The target is a DUF559 domain-containing protein from an unclassified Curtobacterium.

Target sequence: MTSVPRTVVDIAMSEDLRTAVVVADAALRRGVTMGRLRGAVDQRSRGRRRAEHVLDLADGRSGSPAESFARVVLLELGLPTPVLQQEFVADGRRYAVDFWFPDQGVVVEIDGRAKYTQARYLAGRSPTEVFLEEKRRHERLLTVPGVRAVVRLEWRDLFDPDALVRRFRAVGLPCPVRPIRSARPGAA

Starting minibinder: SEVREKFREAAREVLAKRRELGLDAGQRRILRVVMALSFVEENPSPEGAELGRQFWNADDDDLEAFA

Predicted starting complex, target first:
Amino acid sequence: MTSVPRTVVDIAMSEDLRTAVVVADAALRRGVTMGRLRGAVDQRSRGRRRAEHVLDLADGRSGSPAESFARVVLLELGLPTPVLQQEFVADGRRYAVDFWFPDQGVVVEIDGRAKYTQARYLAGRSPTEVFLEEKRRHERLLTVPGVRAVVRLEWRDLFDPDALVRRFRAVGLPCPVRPIRSARPGAA
Amino acid sequence: SEVREKFREAAREVLAKRRELGLDAGQRRILRVVMALSFVEENPSPEGAELGRQFWNADDDDLEAFA
């Protein structure tokens, strides 16, 4: 069985960029240090440039695998670098948002983790109660000075880049829609 | 087990989204990866880790067997 750093580097060299970054973020969230990951890259004879590129994009501040995936999708669309997990105070409550674009005043959130992974997200609440709480969160975030828009993404949105571009442009995010440079491991 | 049932439901979800959204093989893979990591992070266990690895590597026929 390979170590976690070795496994992350193997995946970074062999998988598409989205998978590779999601896995690297997950390792960082578990407490594997960037130094250990880069050390594992340094021990490879091939594919170091690709693996280093993945690690340059990795960020352990992503709050879940769904947020990591969404972050790479946003990157592929050419969006500015968001602030991850920015906290706001509204109506005496603290909110940590998935992605914050301060220059544009836009919050972007992914609605993936709670719906797929935990019955306890409902915590005895009906779907209507959950919907109303999400609506109230949305409304409260819009009361924060500087927050002009709150965009909530679902899984279907992450697989529809043309629709994402239209939505992001409509709220003022610069979205040039250009492909990320090669996702393949470096050629030998 | 409770973890096995979660992966059974996840398999159905991937197959449903393939039909609904026309996902290609790469899109289905990233969906499996995200779901597997999410389940393992929320409920770490040796069984969950093993099922997560199987789910991550599953093709569509394997997913039907999960479901």

All structures here are computed, and every binding outcome is a prediction from a modelled interface, not a measurement.

## Mutant 1: L37V, E41M, E42S

These edits in the binder's second helix made the modelled interaction much weaker. In the parent, the best design so far, Leu37 lay against the target's Val22, Val23, Ala26 and Pro65, Glu41 formed a salt bridge with target Arg29, and Glu42 grazed target Arg120. The mutant had no reliable pose, so the shorter hydrophobic side chain and the lost charges could not be judged separately.

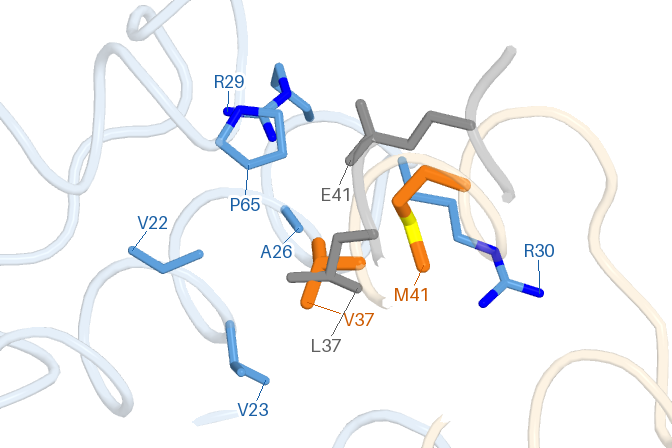
L37V and E41M near target Val22, Val23, Arg29 and Pro65, with old side chains gray, new ones orange and target residues blue. Throughout, dashed lines are the polar contacts of just the one model drawn; the text follows the consensus of the predictions, so the two can differ.

## Mutant 2: E13Q, E20N, R29T

Combining E13Q, E20N and R29T scored far below the parent. The binder's Glu20 and Arg29 had formed salt bridges with the target's Arg156 and Glu15, while its Glu13 only brushed target Tyr116. Neutralizing both bridges may explain why no dependable pose emerged.

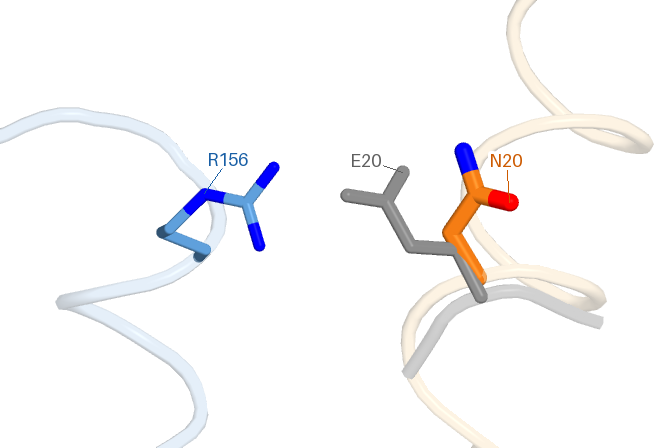
E20N beside target Arg156, with the mutant laid onto the parent's pose.

## Mutant 3: V33A

V33A alone weakened the modelled interaction sharply. Binder Val33, in the second helix, had rested on target Thr19, and the alanine mutant could not be placed with confidence. The two lost methyl groups probably supplied important packing.

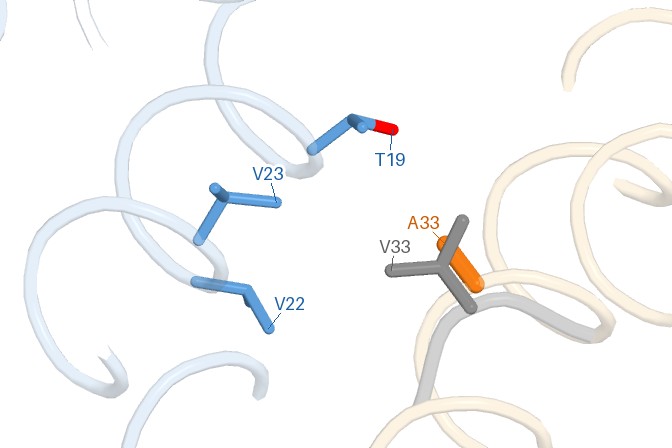
V33A near target Thr19, Val22 and Val23, with the mutant laid onto the parent's pose.

## Mutant 4: K17Y, E20I, F39L

This trio scored far below the parent. In the binder's first helix, Tyr17 gave up lysine's packing on target Trp155, and Ile20 could not keep the salt bridge to target Arg156. Binder Leu39 hardly reached target Thr117, where phenylalanine had packed. A new hydrogen bond from binder Glu13 to the target's Tyr116 backbone evidently did not compensate.

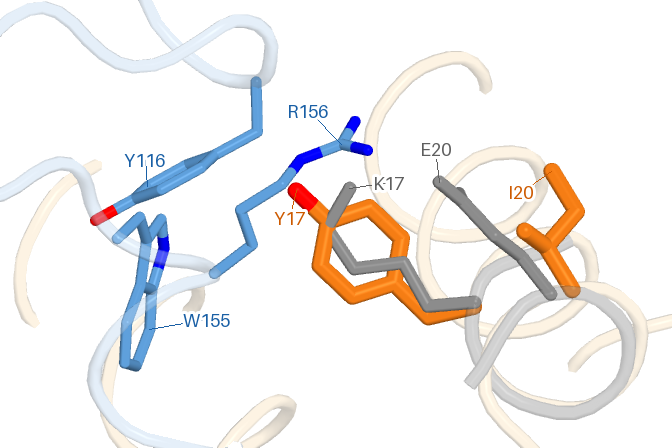
K17Y and E20I near target Tyr116, Trp155 and Arg156.

## Mutant 5: E41D

With E41D, the modelled interaction got weaker. Binder Asp41 kept the salt bridge to target Arg29 and added one to Arg30, but lost glutamate's packing on target Pro65. The extra methylene apparently mattered more than another charge pair.

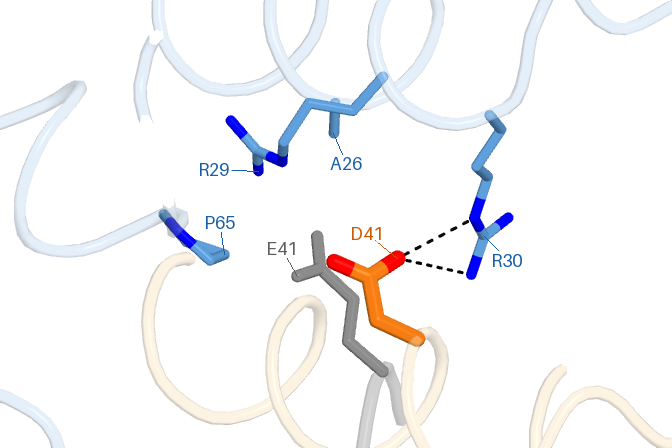
E41D near target Arg29, Arg30 and Pro65.

## Mutant 6: F39Y

F39Y scored about level with the parent. Binder Phe39 had leaned on target Thr117, whereas tyrosine made no lasting contact, suggesting that this packing contributed little.

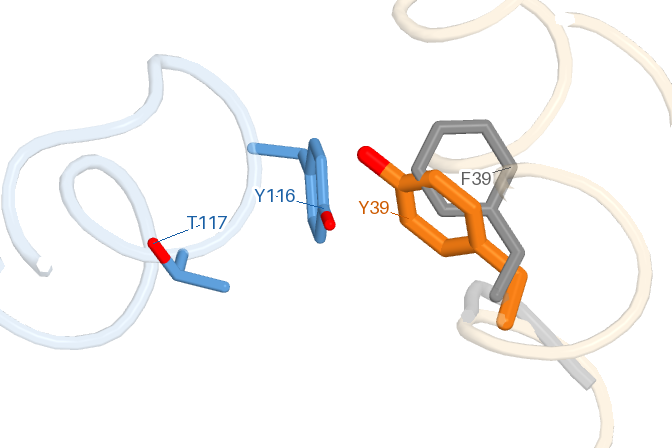
F39Y near target Tyr116 and Thr117.

## Mutant 7: K17Q

K17Q left the modelled interaction essentially unchanged. Glutamine packed on target Trp155 as lysine had, while the pose shifted and binder Ile30 reached target Val22. The positive charge seemed dispensable.

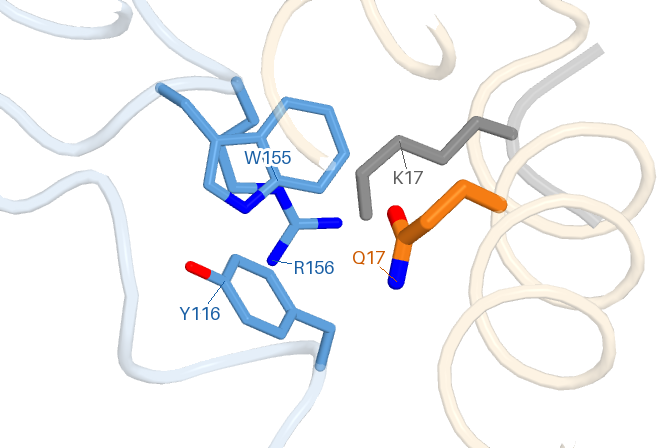
K17Q near target Tyr116, Trp155 and Arg156.

## Mutant 8: V34L

The V34L mutant fell far below the parent. Binder Val34 had nestled among the target's Pro65, Ala66, Phe69 and Trp155, and leucine yielded no trustworthy pose. Although also hydrophobic, it is longer and branches differently, and probably did not fit.

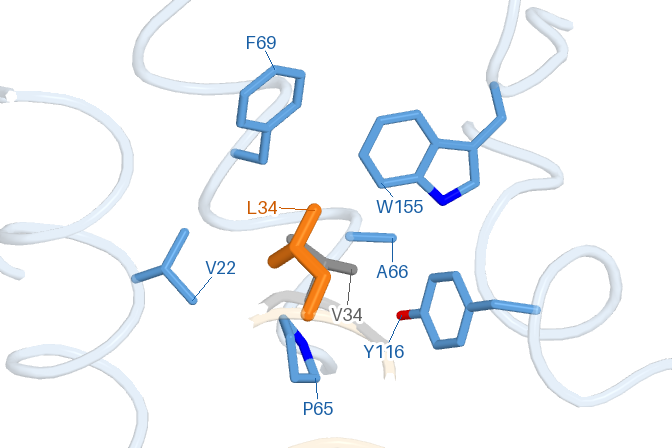
V34L among target Pro65, Ala66, Phe69 and Trp155.

## Mutant 9: A49E

A49E made the modelled interaction stronger, and this mutant became the parent. Ala49, in the binder's third helix, had no steady contact, while glutamate just reached target Arg30. Elsewhere, binder Glu13 gained packing and a backbone hydrogen bond at target Gln118, and binder Met35 packed on target Thr117. Charge attraction may have helped, but so faint a contact does not fully explain the gain.

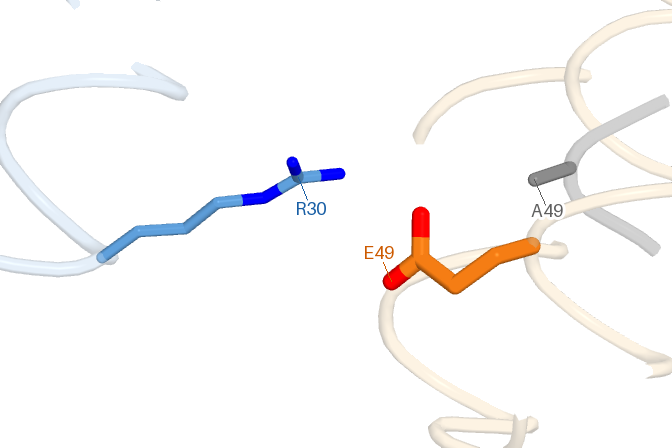
A49E near target Arg30.

## Mutant 10: E9D, L21R, E49P

Together, E9D, L21R and E49P left the modelled interaction far weaker. Binder Leu21 had packed against the target's Trp155, Arg156 and Phe159, while binder Glu9 and Glu49 made only glancing contacts. No reliable pose remained. Arginine beside target Arg156 could be repelled, and proline could disturb the third helix, but neither was tested alone.

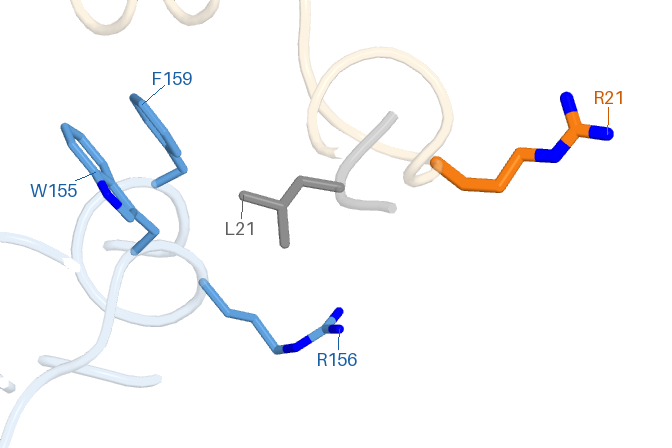
L21R near target Trp155, Arg156 and Phe159, with the mutant laid onto the parent's pose.

## Mutant 11: E13K, L31I, E49T

The mutant carrying E13K, L31I and E49T scored below the parent. Binder Lys13 traded glutamate's contacts with target Thr117 and Gln118 for hydrogen bonds to the backbone of target Arg113 and Tyr116. Binder Ile31 still packed on target Trp155, but Thr49 lost touch with target Arg30, and binder Met35 left target Thr117. Undoing the earlier gain at position 49 may have contributed.

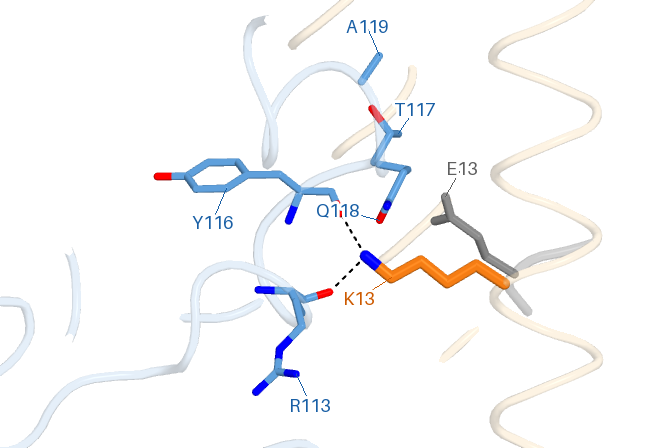
E13K near target Arg113, Tyr116, Thr117 and Gln118.

## Mutant 12: V34T

V34T greatly weakened the modelled interaction. Threonine still touched the target's Pro65 and Trp155 but lost Ala66 and Phe69. Binder Glu13 also left target Thr117 and Gln118, and binder Lys6 came near the like-charged target Arg120. Threonine is about valine's size, so its hydroxyl probably suited this nonpolar pocket poorly. Together with V34L, this suggested that both shape and hydrophobicity mattered.

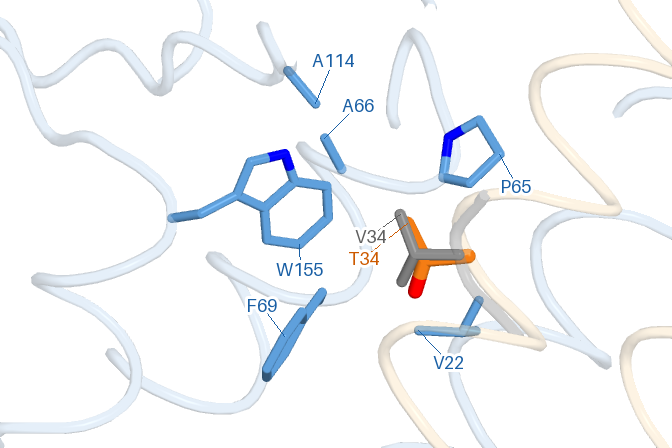
V34T among target Pro65, Ala66, Phe69 and Trp155.

## Mutant 13: E42A

E42A scored below the parent. In this parent, binder Glu42 hydrogen-bonded to the side chain and backbone of target Thr117 and packed on Thr117 and Arg120. Alanine kept only a faint touch on Arg120, and binder Glu13 lost its contacts too. The glutamate probably helped anchor this target loop.

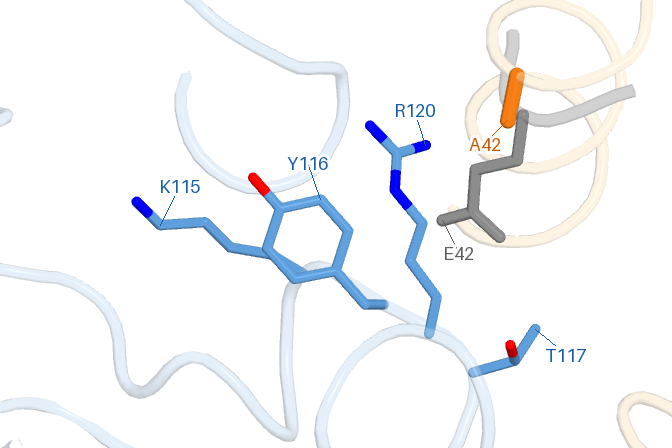
E42A near target Thr117 and Arg120.

## Mutant 14: K17L, D24N, W56F

With K17L, D24N and W56F, the modelled interaction got stronger, and all three edits passed into the new parent. Binder Leu17 still packed on target Trp155, and binder Phe56 on target Ile11 and Val23. Position 24, in a binder loop, had no steady contact before or after. Leucine and phenylalanine may have fitted these nonpolar surfaces better, but the unchanged partners neither explain the gain nor single out an edit.

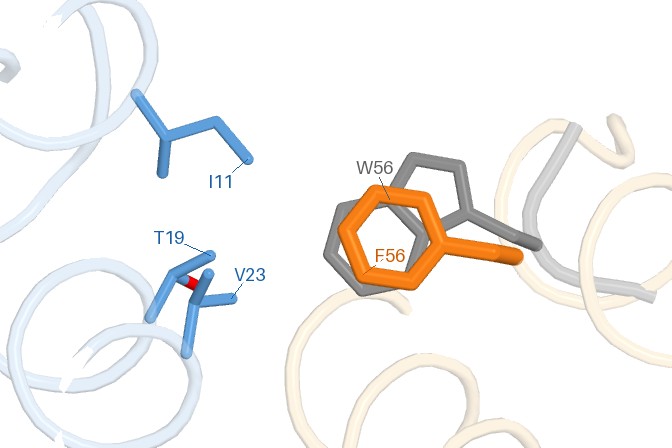
W56F near target Ile11, Thr19 and Val23.

## Mutant 15: E13R

E13R made no appreciable difference to the modelled interaction. Binder Arg13 exchanged the contacts at target Thr117 and Gln118 for packing on target Arg113 and hydrogen bonds to the Arg113 and Tyr116 backbone. Since charge reversal was tolerated here, it was perhaps not the main problem in mutant 11.

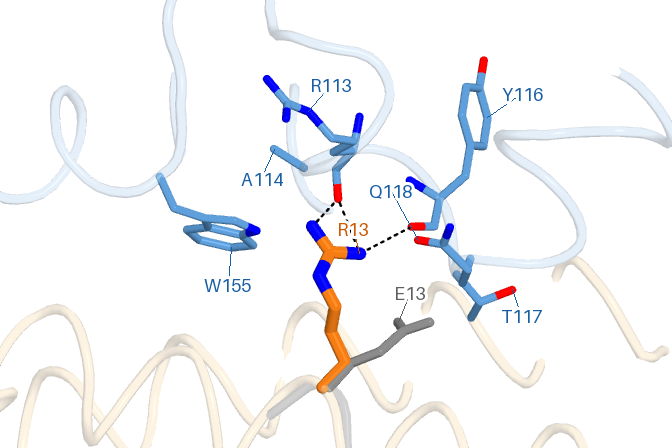
E13R near target Arg113, Tyr116, Thr117 and Gln118.

## Mutant 16: E9V

The E9V mutant roughly matched the parent. Binder Glu9 had skimmed the target's Gln118 and Ala119, and valine skimmed only Gln118, as might suit a peripheral position. Binder Leu21 gained packing on target Phe159, while binder Ser38 lost its hydrogen bond to the target's Lys115 backbone.

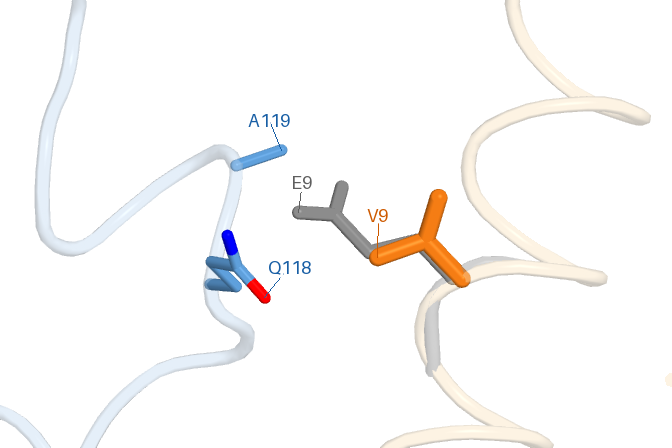
E9V near target Gln118 and Ala119.

## Mutant 17: L21Y

After L21Y, the modelled interaction was much weaker. Binder Tyr21 kept leucine's contact with target Arg156 but lost Trp155, and binder Glu13 came away from target Thr117 and Gln118. New packing appeared elsewhere, including binder Met35 on Trp155, suggesting that the bulky ring forced a less favorable arrangement.

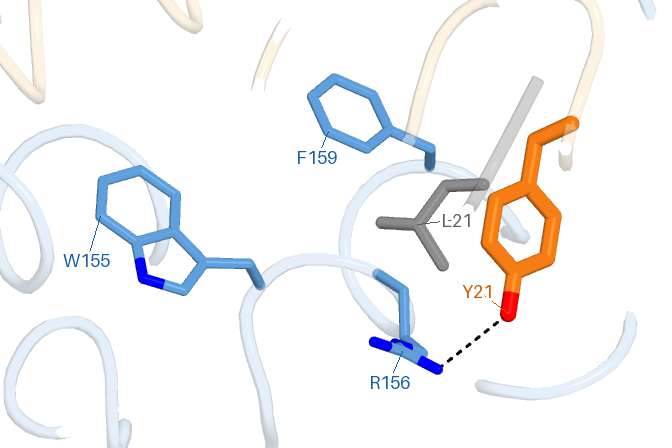
L21Y near target Trp155, Arg156 and Phe159.

## Mutant 18: L31R

L31R scored far below the parent. Binder Arg31 still packed on target Trp155, but the pose shifted, bringing binder Ile30 onto target Val22 and detaching binder Glu13 from target Thr117 and Gln118. A long, charged side chain was probably hard to accommodate in this hydrophobic patch.

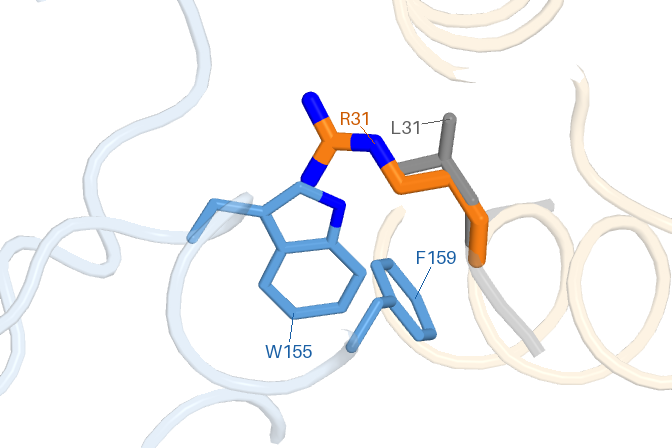
L31R near target Trp155 and Phe159.

## The final design

The best design was mutant 14, carrying A49E, K17L, D24N and W56F. It scored far above the starting design, with a confidently predicted interface.

Final sequence: SEVREKFREAAREVLALRRELGLNAGQRRILRVVMALSFVEENPSPEGEELGRQFFNADDDDLEAFA

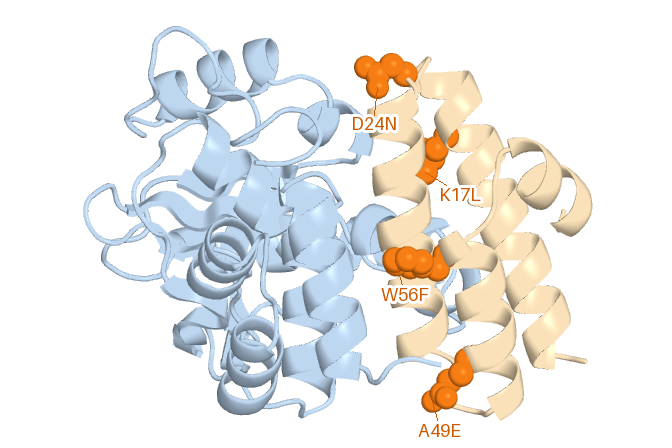
The final complex, with the target pale blue, the binder pale orange and side chains that differ from the start as orange spheres.

The predictions favored a closely fitted hydrophobic core along the binder's second helix: Val33 on target Thr19, and Val34 among target Pro65, Ala66, Phe69 and Trp155. Binder Ile30 and Leu37 flanked them, though neither was edited alone. Leucines at binder positions 17, 21 and 31 covered target Trp155, binder Leu23 and Gln27 met target Phe159, and binder Phe56 covered target Ile11 and Val23.

Around this core, the predictions favored glutamates: binder Glu41 reaching target Arg29 and Pro65, Glu42 bonding to target Thr117, and Glu49 near target Arg30. Binder Glu20 paired with target Arg156, and both combinations that removed it fared badly. Binder positions 9, 13 and 39 tolerated single edits. The models argued against shrinking Val33, enlarging Val34 or making it polar, shortening Glu41 or Glu42, and placing tyrosine at 21 or arginine at 31.